Interviewer: The target is a WGR domain-containing protein from an Anaerolineae bacterium: MQKVHQLSLINKDTRLPEQWEHLPKKFTSILFERVCPEKNENKFYWLAWQPTLIDDWAVVRIHGRKGGFQRVLSPTPFRSLAEAWPVIRRAIQVRVRRGYTVVGAHE

The starting nanobody, numbered sequentially along its chain, is: QVQLQESGGGLVQAGGSLRLSCAASRSIDDFDTMNWYRQPPGMQRELVATILRDGYIYYADSVKGRFTISRDRARNTVYLQMNSLKPEDTGVYYCNAIEDDDDRDGIYEYWGQGTQVTVSS

Computed backbone of the complex, before any changes:
Amino acid sequence: MQKVHQLSLINKDTRLPEQWEHLPKKFTSILFERVCPEKNENKFYWLAWQPTLIDDWAVVRIHGRKGGFQRVLSPTPFRSLAEAWPVIRRAIQVRVRRGYTVVGAHE
Amino acid sequence: QVQLQESGGGLVQAGGSLRLSCAASRSIDDFDTMNWYRQPPGMQRELVATILRDGYIYYADSVKGRFTISRDRARNTVYLQMNSLKPEDTGVYYCNAIEDDDDRDGIYEYWGQGTQVTVSS
């Protein structure tokens, strides 16, 4: 499992953090949050590469409002992390561009 | 509201070809991801192909080399060209789109109603 150890060094501009530009040796999950009380924002986004009941490995995405509504997107299975990585990397890029911050990483 | 309408299914002999279409009620550039799934008789729905907004394409092993996903932005349509069809390709084919909206904190998933493909031996 790989932890995201360099999150405190990430520039908060919309640029993709360098550690996510390339396929990592391991990836399990990343938890993003965006909290802005002034705009009534209390949002989370969980992105994972894990087994499901049906598939050996899939991209799993869960998002919503902390303490509120949650939505689970349909898992997207791939035969390998390498083939899933463009999908995962894009989800990370979008979250960073939208001002989400990483609040947890799991291996 | 987004509507996805599949068409082009039918009965075909093994070795034949079909082209499925998924017409969207909005610009397909609004979607981060578009997918084709299929559900064989009595089985769980499975992923067939993925196309991302930036052009990345993925195929399930069972269809790689025989199926081609493509899109026509002018017609707001995604296609699945299915060649060298086998009886195992029989099922209901579904179009799926994911909208990851930069201006909203909404991630929305849309499904078509499906189109039947039957491949006879």

Every structure here, and every gain, loss or tie, is computed rather than measured.

I can only afford variants that improve binding. Does Glu109Gly, in the binder's CDR3, qualify?

Designer: It doesn't; predicted binding falls sharply. Glu109 rests against target Ser74 and hydrogen-bonds to both its side chain and its backbone. Glycine has no side chain to do that, which may be why the variant finds no reliable placement.

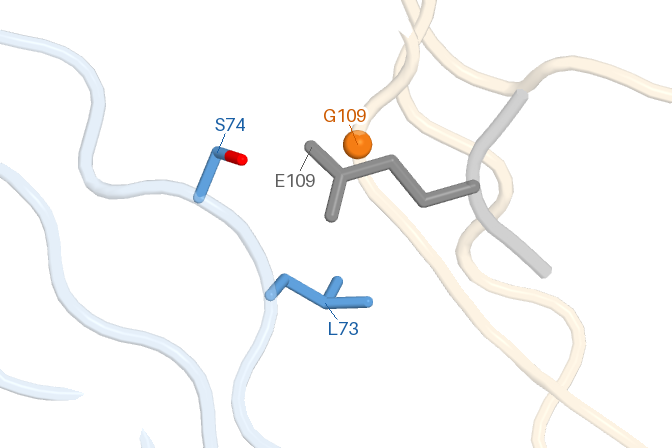
Glu109Gly beside target Leu73 and Ser74, with the old side chain gray, the new one orange and target residues blue. Dashes in these pictures mark polar contacts in a single prediction; a bond that most other predictions lack is treated as absent in the text.

Interviewer: Would you expect Ile107Phe, also in CDR3, to bind less well than the baseline?

Designer: Yes, weaker binding is expected. Ile107 lies against target Tyr45, His63 and Leu73, and its backbone hydrogen-bonds to His63. Phenylalanine loses that bond and the Tyr45 contact, although the backbone of binder Asp102 gains a bond to target Lys43. The rigid ring probably fits poorly.

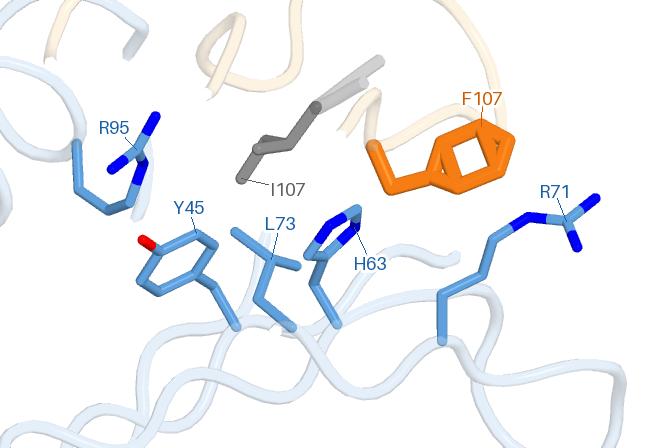
Ile107Phe among target Tyr45, His63 and Leu73.

Interviewer: Does Asp100Gln, in the same loop, leave affinity intact?

Designer: No, predicted affinity drops. Asp100 forms salt bridges with target Arg95 and Arg98. Neutral glutamine instead touches target Val94 and hydrogen-bonds to Arg95, while binder Tyr37 loses its bond to the backbone of target Pro75. These helical arginines seem to prefer a negative partner.

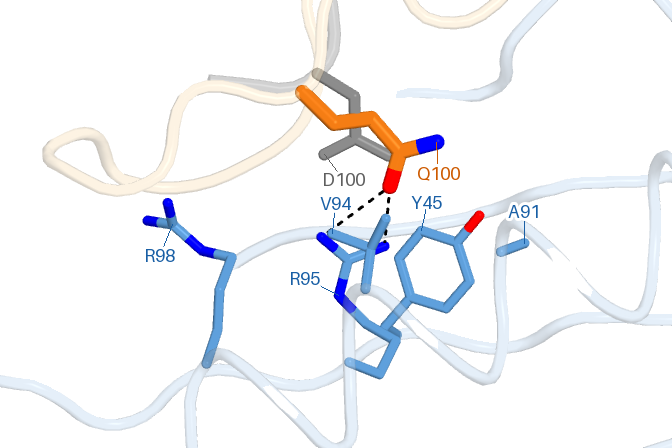
Asp100Gln near target Val94, Arg95 and Arg98.

Interviewer: Does Leu52Arg in CDR2, with Arg104Thr and Asp105Glu in CDR3, give better affinity than the baseline?

Designer: No, far poorer predicted affinity, with no dependable binding arrangement. In the baseline, Leu52 touches target Val87, Asp105 pairs with target Lys43, and binder Arg104 has no steady partner. Adding arginine beside an arginine-rich helix could be unfavorable, but this step cannot single out a cause.

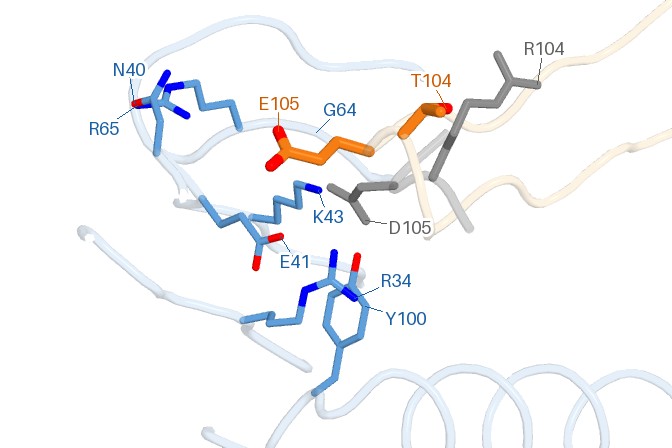
Asp105Glu and Arg104Thr laid onto the earlier pose, near target Asn40, Lys43 and Arg65.

Interviewer: Is Tyr58Trp, in CDR2, worth a place in my budget?

Designer: It isn't; computed binding goes far down. Tyr58 nestles against target Phe78, Arg79 and Glu83 and hydrogen-bonds to the Arg79 backbone. Tryptophan is larger and lacks the hydroxyl, and either difference might explain why no convincing complex emerges.

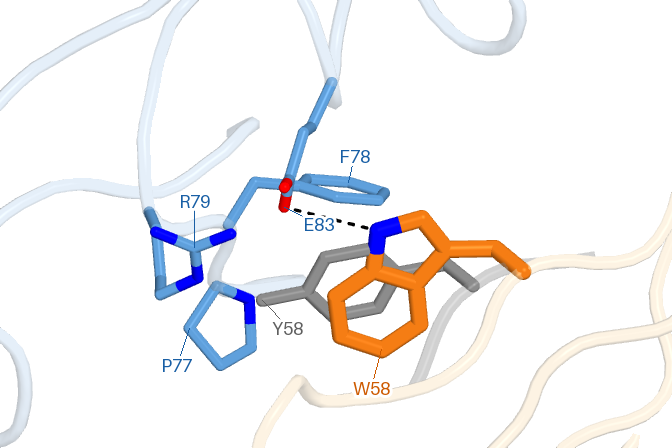
Tyr58Trp beside target Phe78, Arg79 and Glu83.

Interviewer: Should I anticipate weaker binding from Asp32Asn in CDR1 together with Leu52Ser and Arg53Asn in CDR2?

Designer: Yes, much weaker binding is anticipated, and the placement becomes uncertain. The step removes binder Arg53's like charge near target Arg90, but also the charge behind Asp32's salt bridge to Arg90 and the leucine touching target Val87. Their effects cannot be separated. The starting design remains the baseline.

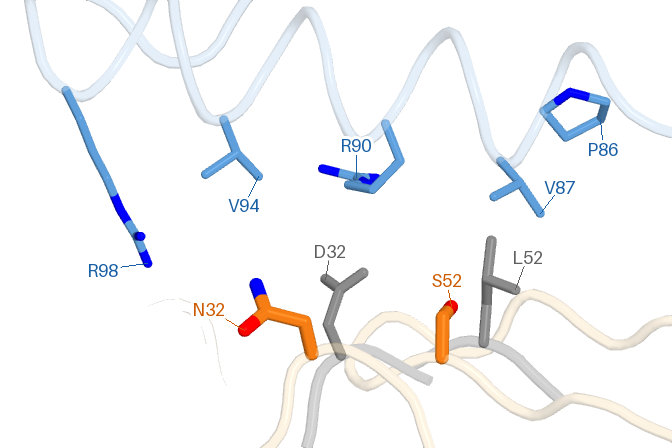
Asp32Asn and Leu52Ser near target Pro86, Val87 and Arg90.

Interviewer: Does Asp100Glu leave affinity where it is?

Designer: No, predicted affinity actually increases, and this becomes the baseline. Aspartate bridges to target Arg95 and Arg98, whereas glutamate bridges to Arg61 and Arg95 and lies against Ala91 and Val94. Since the similarly sized glutamine does worse, the benefit seems to need both reach and charge.

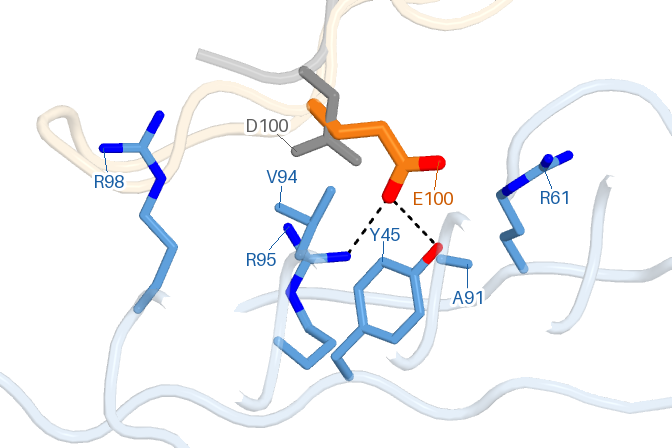
Asp100Glu among target Arg61, Ala91, Val94, Arg95 and Arg98.

Interviewer: Does Tyr56Phe, in CDR2, improve on that baseline?

Designer: No, modelled affinity is far poorer. The ring still touches target Pro86, but removing the hydroxyl costs the hydrogen bond to the backbone of target Glu83. Binder Tyr58 also loses its bond to target Arg79, suggesting that the hydroxyl helps seat this whole stretch.

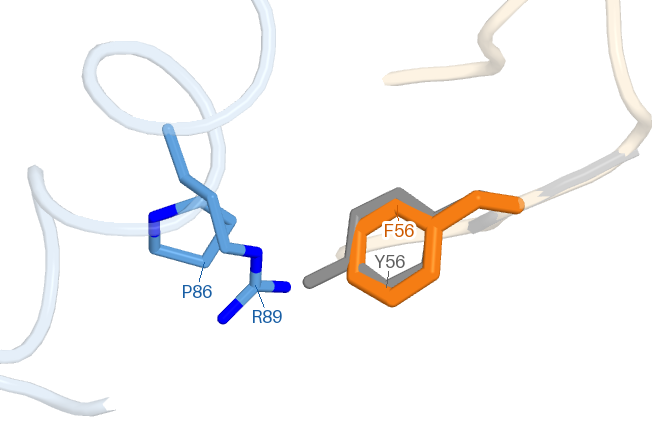
Tyr56Phe near target Pro86 and Arg89, with the old binder laid onto the new pose.

Interviewer: Does Thr33Asp in CDR1, combined with Leu52Ser and Ile107Met, qualify for my budget?

Designer: It qualifies; predicted binding goes up, and all three enter the baseline. Ser52 trades leucine's contacts with target Pro86 and Val87 for a hydrogen bond to Arg90. Met107 keeps isoleucine's contacts with target Tyr45, His63 and Leu73 and regains the backbone bond to His63, which the preceding baseline lacks. Binder position 33 has no steady contact before or after.

The binder also shifts. Its Asp32 switches from target Arg90 to Arg98, its Arg53 comes near the like-charged Arg98, its Tyr37 bonds to target Thr76, and its Leu47 leaves target Pro77. No substitution earns the credit alone, and Leu52Ser also appears in an earlier losing combination.

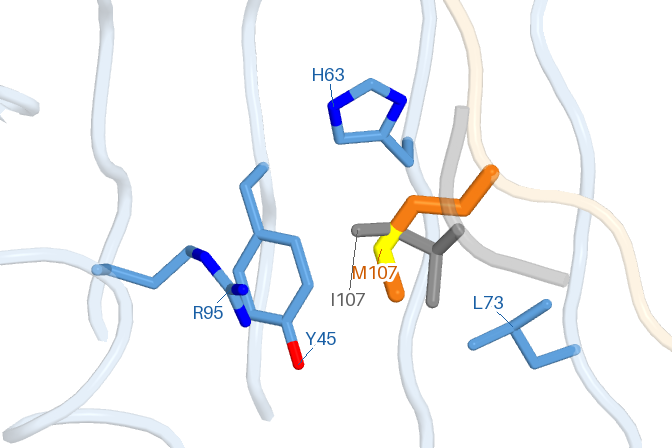
Ile107Met among target Tyr45, His63 and Leu73.

Interviewer: Would you expect Glu109Pro to bind less well?

Designer: Yes, much weaker binding is expected, with no trustworthy placement. Glu109 still hydrogen-bonds to target Ser74 and now touches Leu73 too. Proline cannot supply those bonds and constrains the backbone. Flexible glycine also fails, so losing the glutamate side chain is the likely common cause.

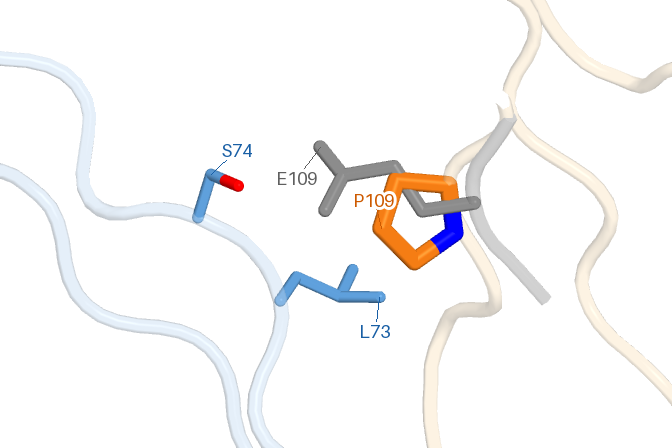
Glu109Pro laid onto the earlier pose, beside target Leu73 and Ser74.

Interviewer: Does Gly106Leu, in CDR3, leave affinity intact?

Designer: Yes, predicted affinity is about the same, and the baseline keeps glycine. Gly106 only grazes target His63, and leucine merely brushes His63, Gly64, Phe69 and Arg71. Binder Asp105 gains contact with target Lys43, while binder Glu100 loses its packing against target Tyr100. There seems to be room here but little to grip.

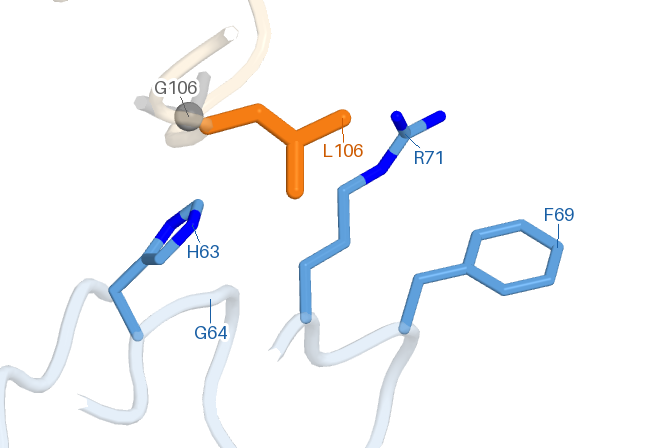
Gly106Leu near target His63, Gly64, Phe69 and Arg71.

Interviewer: Does Asp105Gln give better affinity than the baseline?

Designer: No, computed affinity is about equal, so aspartate stays. Its salt bridge to target Arg65 gives way to hydrogen bonds with Arg65 and the backbone of target Asn40, plus contact with Lys43. These plausibly make up for the lost charge.

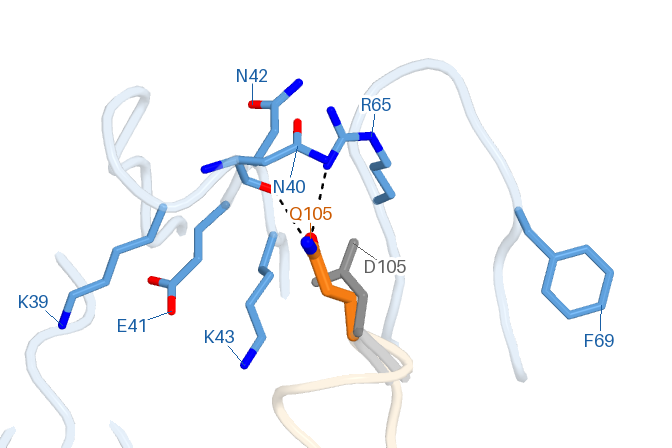
Asp105Gln near target Asn40, Lys43 and Arg65.

Interviewer: Would Tyr56Arg earn a share of my budget?

Designer: It wouldn't; predicted binding falls steeply, and no clear binding mode remains. Since the shift, Tyr56 lies against target Arg90. Arginine would replace an aromatic partner for that positive side chain with another positive charge, a likely mismatch.

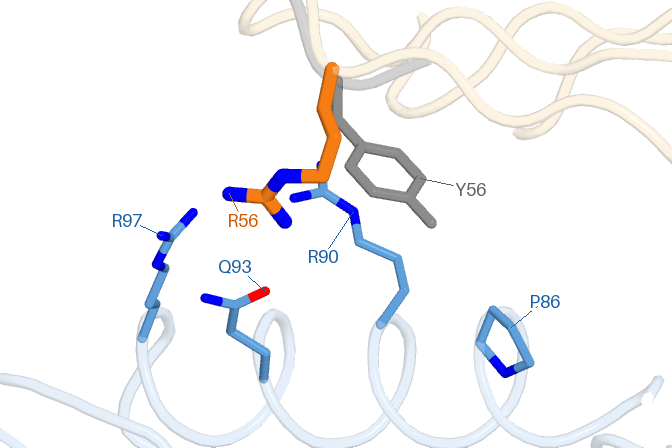
Tyr56Arg laid onto the earlier pose, near target Pro86, Arg90 and Arg97.

Interviewer: Should I anticipate weaker binding with Asp105Tyr?

Designer: Yes, weaker binding is anticipated. Tyrosine gives up the bridge to target Arg65 and only skims Lys43, Phe69 and Arg71. Binder Glu100 also loses its bridge to target Lys43 and its packing against target Tyr100. Unlike glutamine, tyrosine apparently offers little in exchange.

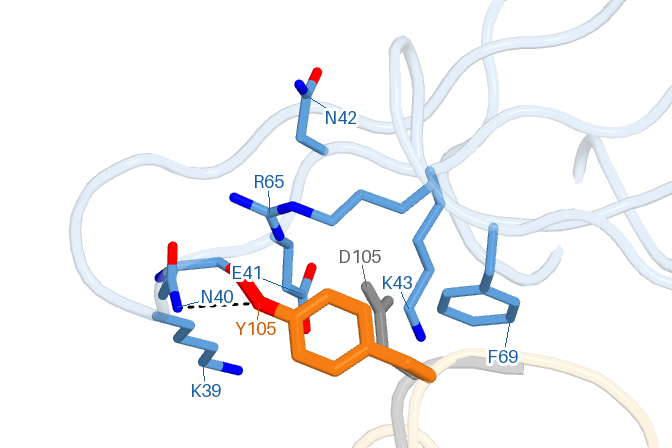
Asp105Tyr near target Lys43, Arg65 and Phe69.

Interviewer: Is affinity preserved with Glu100Val?

Designer: No, predicted affinity drops greatly, and the binder cannot be placed with confidence. In this baseline, Glu100 bridges to target Lys43, Arg95 and Arg98 and hydrogen-bonds to target Tyr100. Short, nonpolar valine can do neither, which again suggests that this position needs an acid.

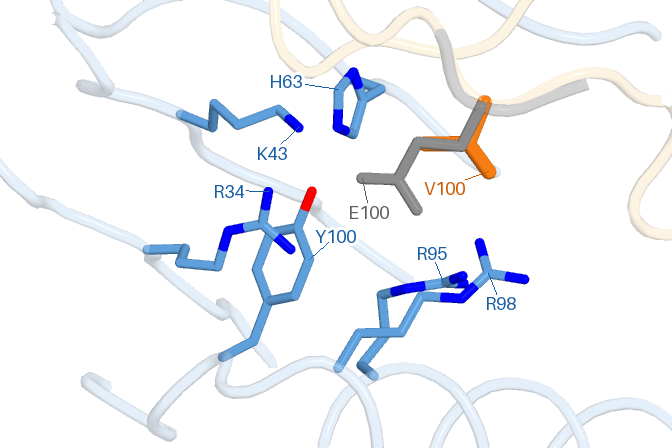
Glu100Val laid onto the earlier pose, among target Lys43, Arg95, Arg98 and Tyr100.

Interviewer: Does Met107Glu give better affinity than the baseline?

Designer: Yes, better predicted affinity, and it is carried forward. Its own contacts don't explain why: methionine sits against target Tyr45, His63 and Leu73 with a backbone bond to His63, whereas glutamate hardly reaches Arg71.

The binder shifts again, however. Its Glu100 now rests against and hydrogen-bonds to target Tyr45 and bridges to Arg61, giving up its bridges to Lys43 and Arg98 and its bond to target Tyr100. The gain may come from that rearrangement, or from extra negative charge near a basic surface.

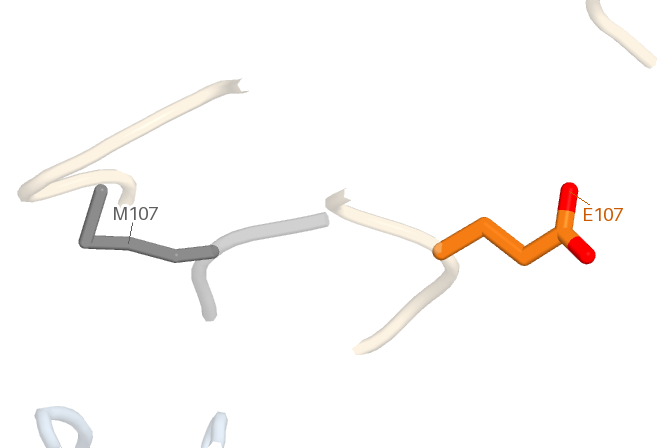
Met107Glu with the old binder laid onto the new pose and no target residue close enough to draw.

Interviewer: Does Tyr56Gln qualify as an improvement worth paying for?

Designer: It doesn't; modelled binding goes far down, leaving no well-defined complex. Glutamine can hydrogen-bond but lacks the ring that lies against target Arg90. With phenylalanine failing in an earlier pose and arginine failing too, both ring and hydroxyl may matter.

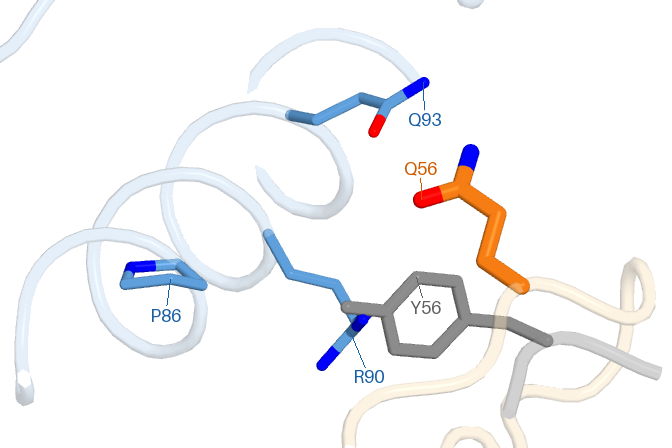
Tyr56Gln near target Pro86, Arg90 and Gln93.

Interviewer: Which design comes out best overall?

Designer: The one carrying Thr33Asp, Leu52Ser, Asp100Glu and Ile107Glu, the last by way of methionine. It is predicted to bind far better than the start, with a confidently modelled interface. Its sequence is: QVQLQESGGGLVQAGGSLRLSCAASRSIDDFDDMNWYRQPPGMQRELVATISRDGYIYYADSVKGRFTISRDRARNTVYLQMNSLKPEDTGVYYCNAIEEDDDRDGEYEYWGQGTQVTVSS

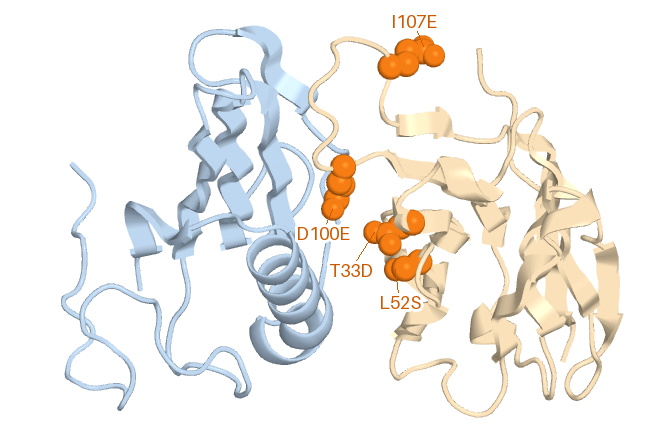
The whole final complex, with the target pale blue, the binder pale orange and side chains that differ from the start as orange spheres.

Interviewer: What does this target want from a binder?

Designer: The predictions favor acidic side chains facing its arginines. In the final complex, binder Glu100 pairs with target Arg61 and Arg95, and glutamate is the best residue tried there. Binder Asp32, Asp54, Asp101 and Asp102 also form salt bridges, though none is tested alone.

They also favor keeping binder Glu109 for hydrogen bonds to target Ser74, and the CDR2 tyrosines along the target helix, Tyr56 against Arg90 and Tyr58 against Pro86 and Val87. Binder Ser52 bonds to Arg90, but its benefit is seen only in combination. CDR3 allows some freedom: position 105 accepts glutamine, 106 accepts leucine, and 107 need not be hydrophobic.

The predictions argue against neutralizing binder position 100, removing the side chain of Glu109, putting aromatic rings at 105 or 107, or replacing Tyr56 or Tyr58, even with another aromatic residue.